Tuning a helical minibinder against an Empedobacter DUF4760 protein

The starting design was an 88-residue minibinder that lay with its second helix along a hydrophobic face of the target, a DUF4760 domain-containing protein from Empedobacter. Every structure and outcome described here came from computed predictions, with no affinity measured.

Target sequence: MNFCFNDKFDYEKFVTEDERHRFFSEDKQALKILSNFDKISIALKHNILDEPVIFDYYNKYFIHFYNEYQYFIIERRQKSENPDLFLEFEKLARRWENELHNFKNIK

Starting binder sequence: MDELLKQVEKLLVEVKKILEENKDKIDDDIEMILILIIKGAIIIAGGIKKLDKEGKFDEKSEKILEGIAEDLKELLEYLKKKIKAKKS

Backbone model:
Amino acid sequence: MNFCFNDKFDYEKFVTEDERHRFFSEDKQALKILSNFDKISIALKHNILDEPVIFDYYNKYFIHFYNEYQYFIIERRQKSENPDLFLEFEKLARRWENELHNFKNIK
Amino acid sequence: MDELLKQVEKLLVEVKKILEENKDKIDDDIEMILILIIKGAIIIAGGIKKLDKEGKFDEKSEKILEGIAEDLKELLEYLKKKIKAKKS
């Protein structure tokens, strides 16, 4: 079954500081989005998904969420005593950020 | 394997339906986050379904799909709870 959501997710509306802070003041909700992105990252690592397609839709979300929540991730790794928590998400977000930076600088 | 994929597809239909029917009762910012989570689940399930057709479904695919099913169950319970709280 193919769910038909709106073609565009409004990244700018989603990433306002007030809306993010209110949503992620509940730790479980933050963990849900980070877990979802980590599963996407794992699926890409194992060639379940086509990376160019996923990159076109998710690159800004991954980079933004990693940069906003990197310290939340560090704290959760310490609390759970799991240094690998969200590691594939972190790796992919960093790689995509570097790729976008390098792409802009090639000119 | 087929049962797990059917379970995920059923959960996606149910979560999408309850969200669409009750979007006025859910904060706009929370709705946008939930849409992003649901979209991710749809994309992964679609990729796994494609791998299954190619005979490439494996234990890694199954584990990812089990995690998605678990996440969707939790999301469904969250939505039902939020909708009940808003009725009063």
């Amino acid at each position: 079954m193919n769910f038909c959501f709106n073609d565009k997710f409004d990244y700018e509306k989603f990433v306002t500081e007030d809306e993010r802070h209110r949503f992620f003041s509940e730790d479980k909700q933050a963990l849900k989005i980070l877990s979802n992105f980590d599963k996407i990252s794992i699926a890409l690592k194992h060639n379940i998904l086509d990376e160019p397609v996923i990159f076109d839709y998710y690159n800004k979300y991954f980079i933004h969420f990693y940069n906003e929540y990197q310290y939340f991730i560090i704290e959760r790794r310490q609390k759970s005593e799991n240094p690998d928590l969200f590691l594939e998400f972190e790796k992919l977000a960093r790689r995509w950020e570097n790729e976008l930076h390098n792409f802009k600088n090639i000119k | 394997m087929d049962e797990l994929l059917k379970q995920v597809e059923k959960l996606l239909v149910e979560v999408k339906k309850i969200l669409e029917e009750n979007k006025d009762k859910i904060d706009d910012d929370i709705e946008m986050i939930l849409i992003l989570i649901i979209k991710g689940a749809i994309i992964i399930a679609g990729g796994i379904k494609k791998l299954d057709k190619e005979g490439k479904f494996d234990e890694k695919s199954e584990k990812i799909l089990e995690g998605i099913a678990e996440d969707l169950k939790e999301l469904l319970e969250y939505l039902k709870k939020k909708i009940k709280a808003k009725k009063s």

On helix 2, binder Met32, Ile33 and Leu36 met a largely aromatic target patch including Phe9, Phe14, Phe23 and Phe37. Helix 3 ran alongside, with binder Ile64 against target Ile42 and Ala43, and binder Asp71 paired with target Lys39. Each step mutated the best design so far, called the baseline, and was compared with it.

Step 1 changed binder Lys39 to Leu and Ile48 to Phe. The lysine had rested on target Tyr57, and the isoleucine had grazed target Ile48. Predicted affinity declined from the baseline. The variant could not be placed reliably, and neither mutation could be blamed separately.

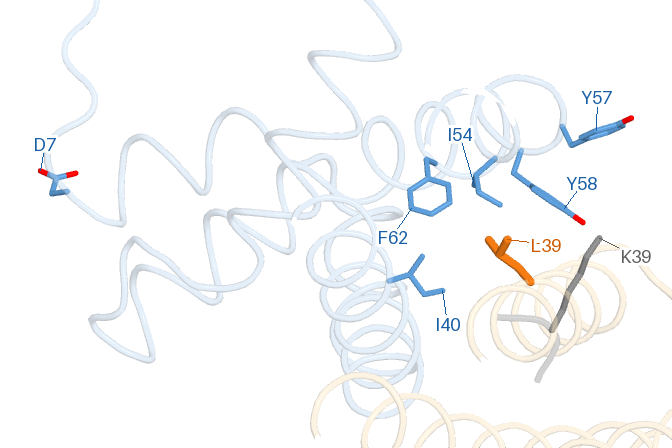
Binder Lys39 to Leu, with the old side chain gray, the new one orange, and target residues including Tyr57 and Tyr58 blue. In every panel, a dashed line is a polar contact in that particular model; a bond that most other predictions lack is treated as absent in the text.

Step 2 changed binder Leu36 to Phe and the peripheral Ile48 to Gln. Leu36 had nestled among target Ile33, Phe37, Tyr58, Tyr61 and Phe65. The computed binding call was a loss. No dependable pose emerged. A ring may have crowded this pocket, though the glutamine could also have contributed.

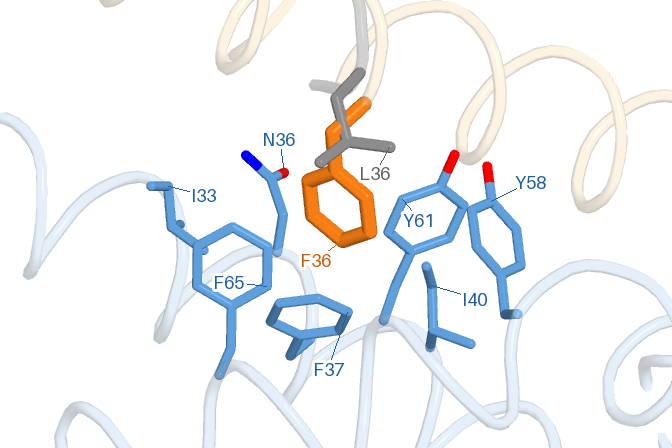
Binder Leu36 to Phe among target Ile33, Phe37, Tyr58, Tyr61 and Phe65.

Step 3 changed binder Ile33, which touched target Phe14 and Phe23, to Leu, and the pocket residue Leu36 to Lys. The takeaway was that predicted binding deteriorated. The pose became uncertain. Burying a charge among hydrophobic side chains is usually costly, making the lysine a plausible cause, but it was not tested alone.

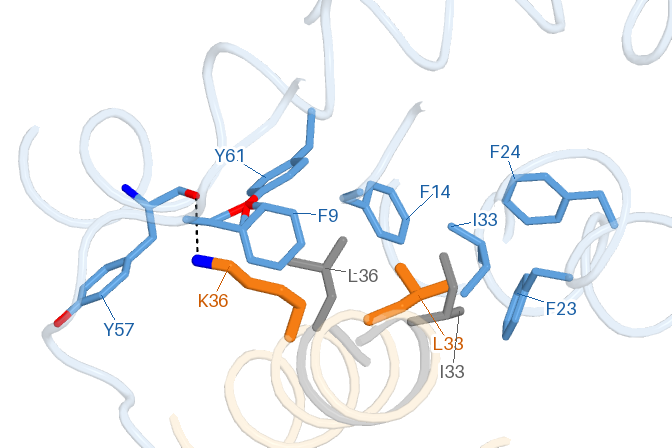
Binder Leu36 to Lys and Ile33 to Leu, with target Phe14, Phe23, Ile33 and Tyr61.

Step 4 changed binder Lys16 to Ser, where helix 1 leaned on target Phe3. With this mutation, the modelled complex seemed about as tightly bound. Serine made no lasting contact, suggesting that the interaction with Phe3 mattered little. Like losses, such ties left the baseline unchanged.

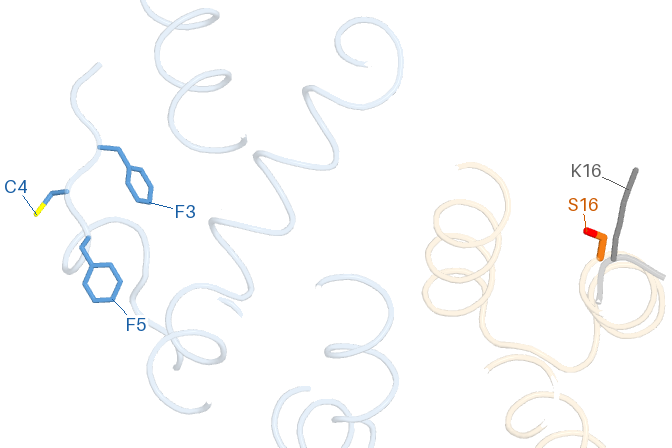
Binder Lys16 to Ser near target Phe3, Cys4 and Phe5.

Step 5 changed binder Lys50 to Tyr, at a helix 2 position with no persistent target contact. Predicted affinity fell below the baseline. The variant had no trustworthy placement, and the contacts did not explain the loss.

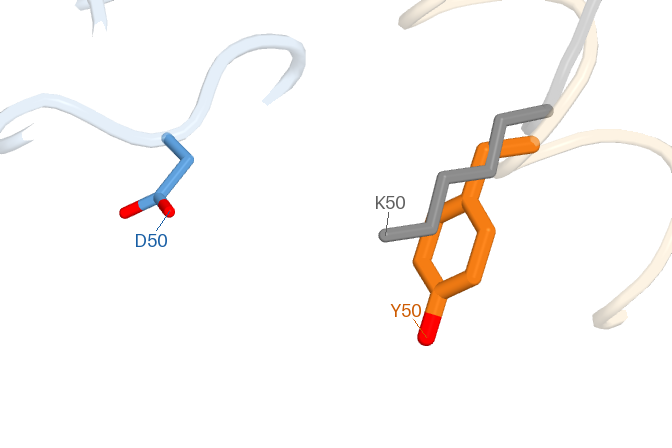
Binder Lys50 to Tyr, with target Asp50.

Step 6 changed binder Glu9 to Ile, at a helix 1 site that did not consistently reach the target. The call on predicted binding was essentially no change. The new pose was uncertain, however, so this was weak evidence that the site tolerated isoleucine.

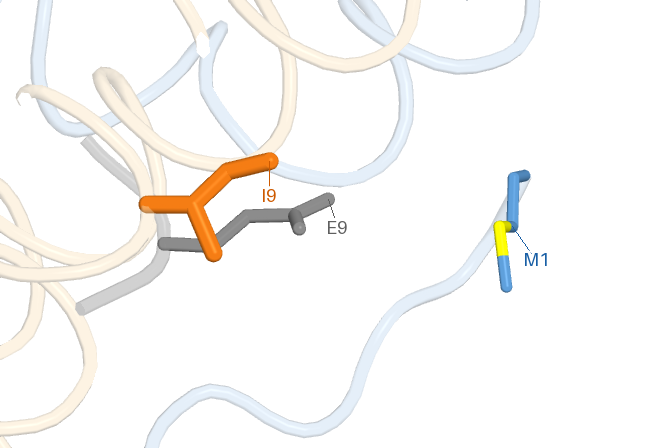
Binder Glu9 to Ile, with target Met1.

Step 7 changed binder Ile44 to Trp, where helix 2 pressed against target Lys39 and Ile40. The upshot was that modelled binding deteriorated. No reliable arrangement was found, perhaps because the broad indole ring could not fit the space that isoleucine had filled.

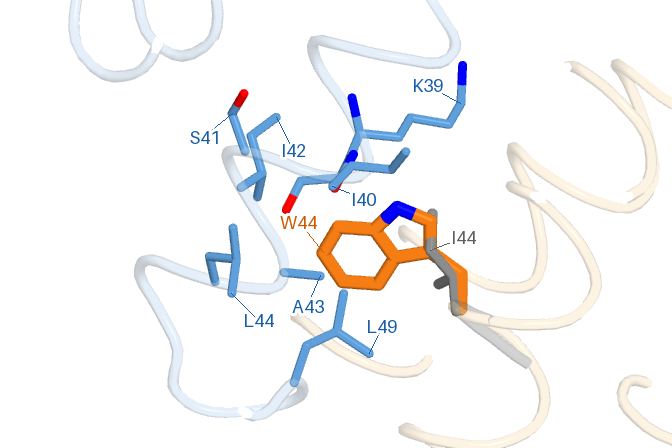
Binder Ile44 to Trp, laid onto the earlier pose, near target Lys39, Ile40 and Ala43.

Step 8 changed binder Lys60 to Val, where helix 3 met target His46. With valine, the predicted complex seemed more tightly bound, and it became the baseline. Val60 touched the same histidine. A compact, uncharged side chain may have covered the ring at less cost than a long, flexible lysine.

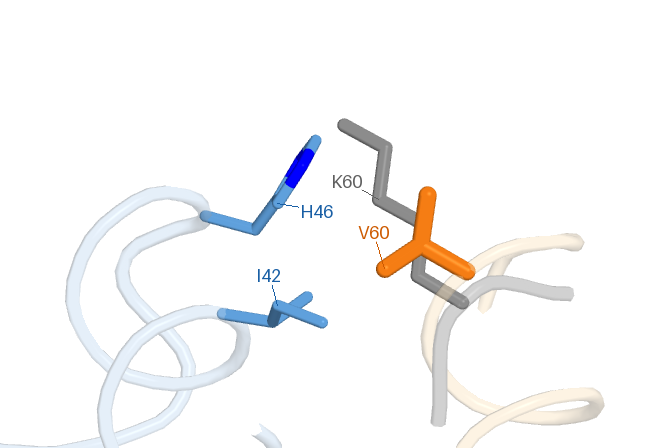
Binder Lys60 to Val beside target Ile42 and His46.

Step 9 changed binder Lys25 to Tyr, at a helix 1 position away from the interface. Computed affinity showed no real departure from the baseline, so lysine stayed. Tyr25 also lay clear of the target, and a contact gained between binder Tyr78 and target Gln29 brought no evident benefit.

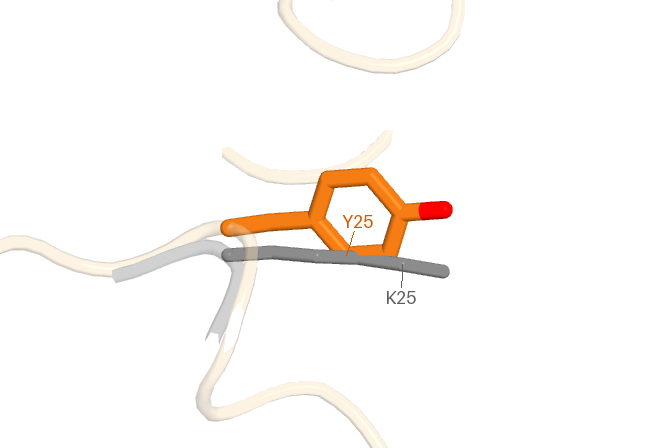
Binder Lys25 to Tyr, with the old binder laid onto the new pose and no target residue close enough to draw.

Step 10 changed binder Gly47 to Val, where helix 2 skimmed target Ile48 and Leu49. The predicted binding call was a large loss. The binder no longer had a well-defined placement. Glycine's lack of a side chain probably allowed a close approach that valine obstructed: a light contact need not mean spare room.

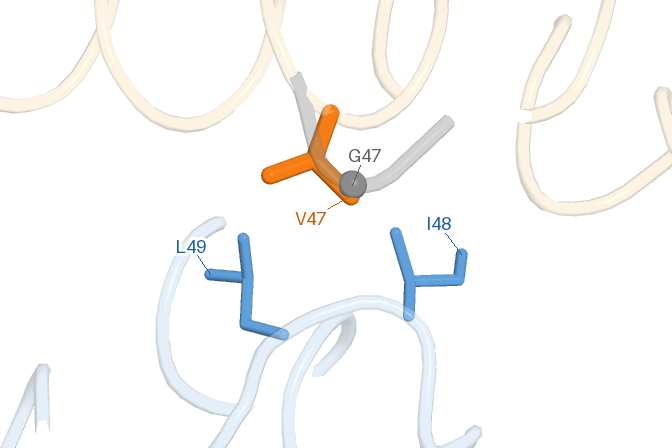
Binder Gly47 to Val beside target Ile48 and Leu49.

Step 11 changed binder Leu36 to Ile. In this baseline, the leucine touched target Ile33 and Tyr61. The takeaway was that predicted binding improved, and the mutation was kept. Ile36 reached target Phe5 and Phe37. Binder Ile30 gained target Phe23 and binder Ile33 gained target Ile33, while binder Ile37 lost its packing against target Ile33 and Asn36. Since leucine and isoleucine are isomers, the advantage probably lay in where the side chain branched.

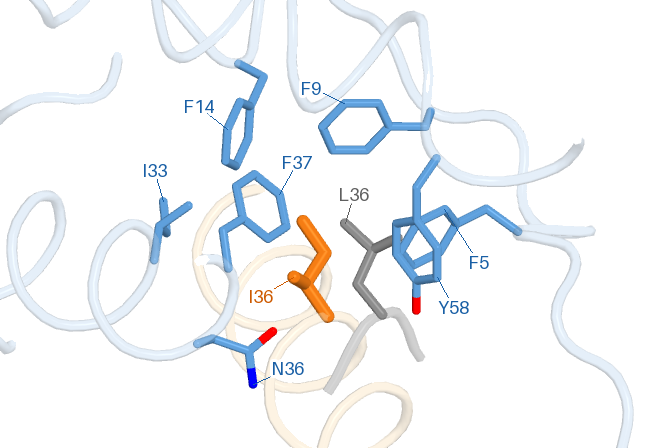
Binder Leu36 to Ile among target Phe5, Phe9, Phe14, Ile33 and Phe37.

Step 12 changed binder Ile33 to Val, shortening a side chain that lay against target Phe14 and Ile33. The modelled complex seemed more tightly bound and became the baseline. The pose shifted, with Val33 meeting target Gln29 and Ile33. Binder Met32 replaced Ile30 against target Phe23, binder Ile36 gained target Ile33, and binder Asp29 moved away from target Glu19. The smaller residue may have let the helix reseat, easing that repulsion between like charges.

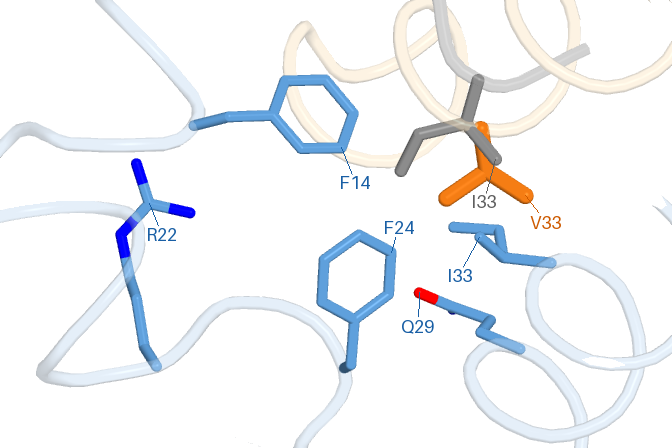
Binder Ile33 to Val near target Phe14, Gln29 and Ile33.

Step 13 changed binder Ile64 to Pro, where helix 3 rested on target Ile42 and Ala43. Predicted affinity declined sharply from the baseline. Proline touched target Ile48 instead. Binder Ile30 gained target Gln29, but the losses included binder Asp29's salt bridge to target Arg22 and binder Ile37's backbone hydrogen bond to target Asn36. Proline cannot donate a helical hydrogen bond, so it probably distorted the helix and disturbed the wider interface.

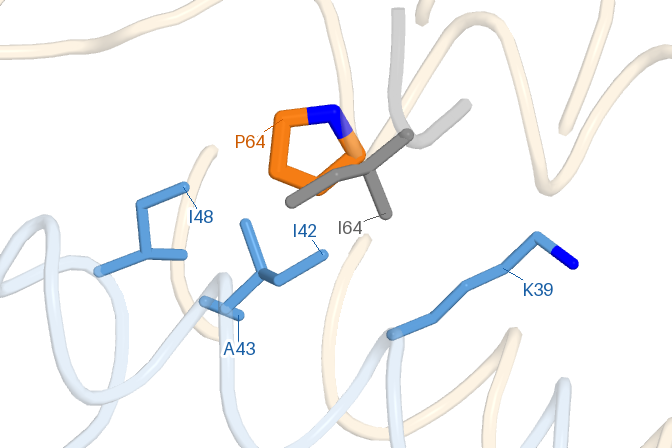
Binder Ile64 to Pro near target Ile42, Ala43 and Ile48.

Step 14 changed binder Ile35 to Ala, trimming a helix 2 residue that now touched target Phe9. The computed binding call was no appreciable change, and isoleucine stayed. Alanine fell out of contact, and binder Lys39 lost a hydrogen bond to target Tyr57. Both interactions therefore appeared dispensable.

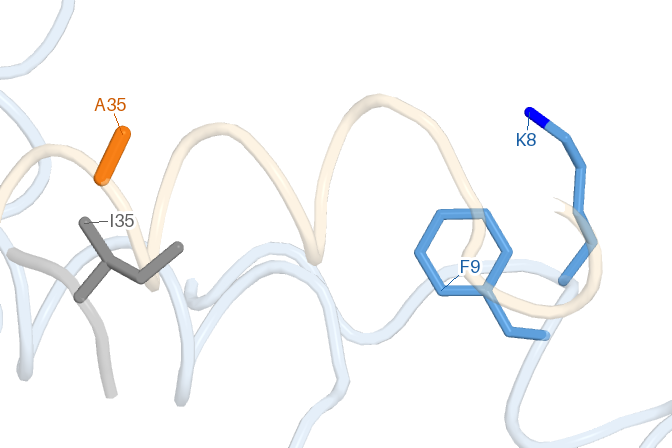
Binder Ile35 to Ala near target Lys8 and Phe9.

Step 15 changed binder Val33 to Ile and Ser61 to Asp. The valine had touched target Gln29 and Ile33, while the serine, on helix 3, had brushed target Ile48. In short, predicted binding deteriorated severely. No credible pose remained. Reversing step 12 likely hurt, and a carboxylate beside a hydrophobic residue may have too, but their shares could not be separated.

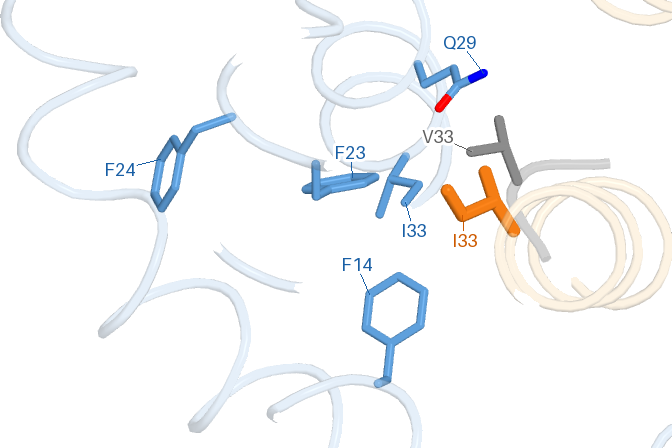
Binder Val33 to Ile near target Phe14, Phe23, Gln29 and Ile33.

Step 16 changed binder Glu74 to Arg, at a helix 3 position that formed a salt bridge with target Lys32. With arginine, the modelled complex seemed far more loosely bound. Arg74 found no stable partner on the target. Reversing the charge removed an attraction and probably introduced repulsion from this basic patch.

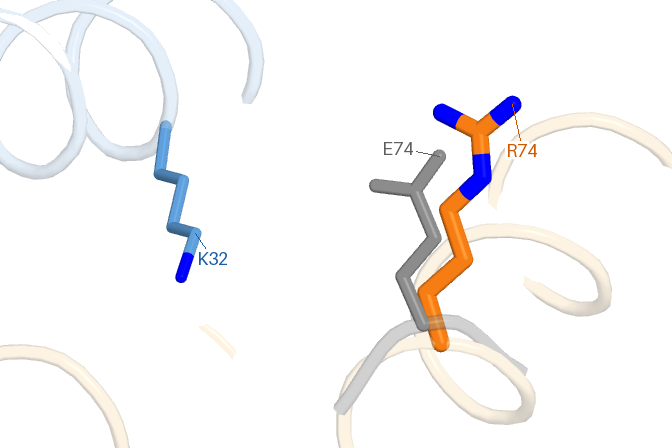
Binder Glu74 to Arg, with target Lys32.

Step 17 changed binder Lys25 to Tyr and Ile64 to Leu. The lysine had been outside the interface, and the isoleucine against target Ile42 and Ala43. Predicted affinity improved over the baseline, and both mutations were carried forward. Leu64 kept those partners and added target Lys39, while Tyr25 remained out of contact. Binder Asp29 lost its salt bridge to target Arg22, and binder Lys39 its packing against target Phe5 and Tyr57. Because Tyr25 alone had been neutral on an earlier baseline, leucine's fit and stronger helix preference were the likelier explanation.

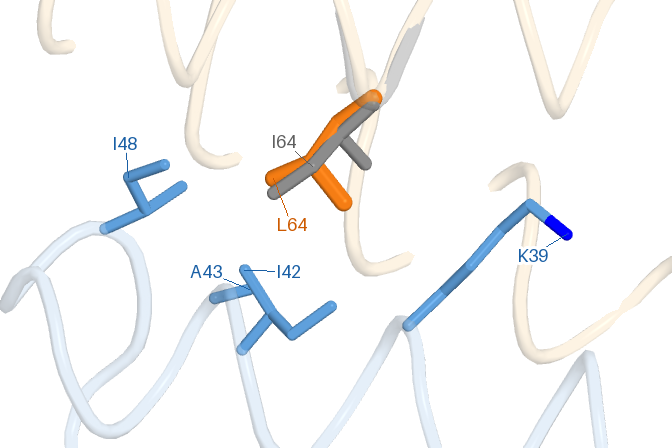
Binder Ile64 to Leu beside target Lys39, Ile42 and Ala43.

Step 18 changed binder Asp28 to Pro, early in helix 2, where the aspartate had no regular target partner. The predicted binding call was about even, so aspartate stayed. Proline made no lasting contact either. Helices often tolerate it in their first turn, which may explain the contrast with position 64.

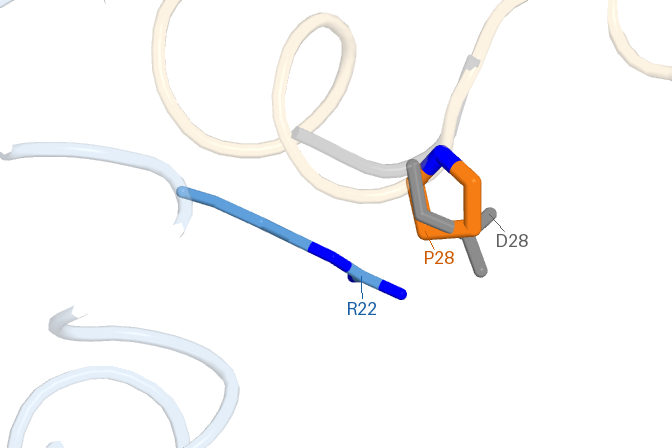
Binder Asp28 to Pro, with target Arg22.

Step 19 changed binder Leu64 to Tyr, at the site facing target Lys39, Ile42 and Ala43. The takeaway was that computed binding deteriorated greatly. The variant could not be positioned with confidence. A site that accepted isoleucine and leucine probably lacked room for a long, rigid ring with a polar tip.

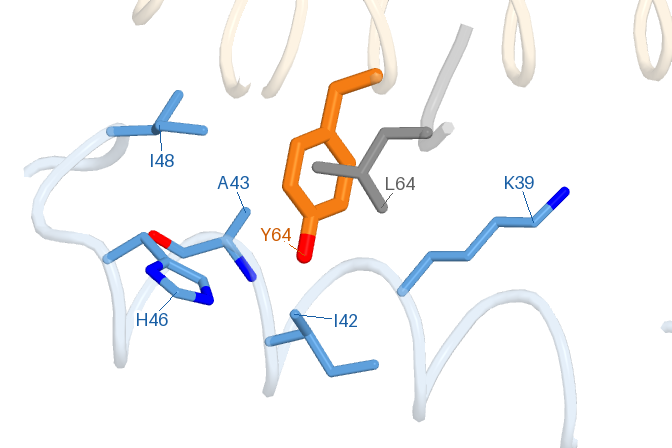
Binder Leu64 to Tyr near target Lys39, Ile42, Ala43 and His46.

The best design was the one from step 17, carrying Lys25 to Tyr, Ile33 to Val, Leu36 to Ile, Lys60 to Val and Ile64 to Leu. It was predicted to bind far better than the start, with a confidently modelled interface.

Final binder sequence: MDELLKQVEKLLVEVKKILEENKDYIDDDIEMVLIIIIKGAIIIAGGIKKLDKEGKFDEVSEKLLEGIAEDLKELLEYLKKKIKAKKS

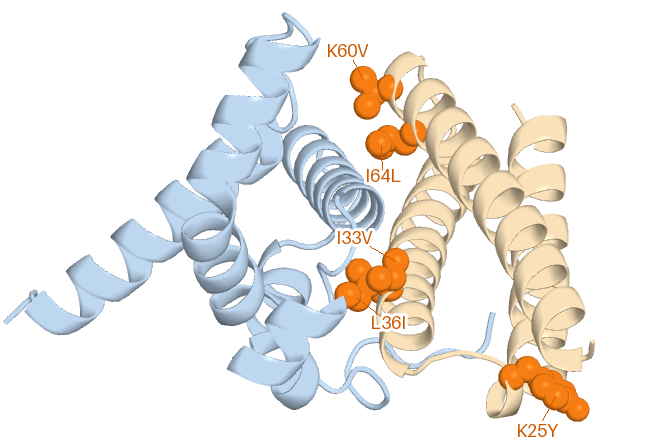
The whole final complex, with the target pale blue, the binder pale orange, and side chains that differ from the start as orange spheres.

Against this target, the predictions favored a helix of closely fitted aliphatic side chains. Binder position 36 did best as isoleucine, among target Phe9, Phe14, Ile33 and Phe37, and position 33 as valine, against target Gln29 and Ile33. Binder Met32, Ile43 and Ile44 extended that face, and the backbone of binder Ile37 hydrogen-bonded to target Asn36. On helix 3, the predictions favored valine at 60 against target His46, leucine at 64 against target Lys39, Ile42 and Ala43, and an acid at 74 facing target Lys32. Binder Asp71 bridged to target Lys32 and Lys39, although it was never varied.

The predictions disfavored large aromatic rings at binder positions 44 and 64, valine in place of Gly47, proline at 64, a positive charge at 74 and, for unclear reasons, tyrosine at 50. Phenylalanine or lysine at 36 and aspartate at 61 also looked worth avoiding, though each was tried only alongside another mutation.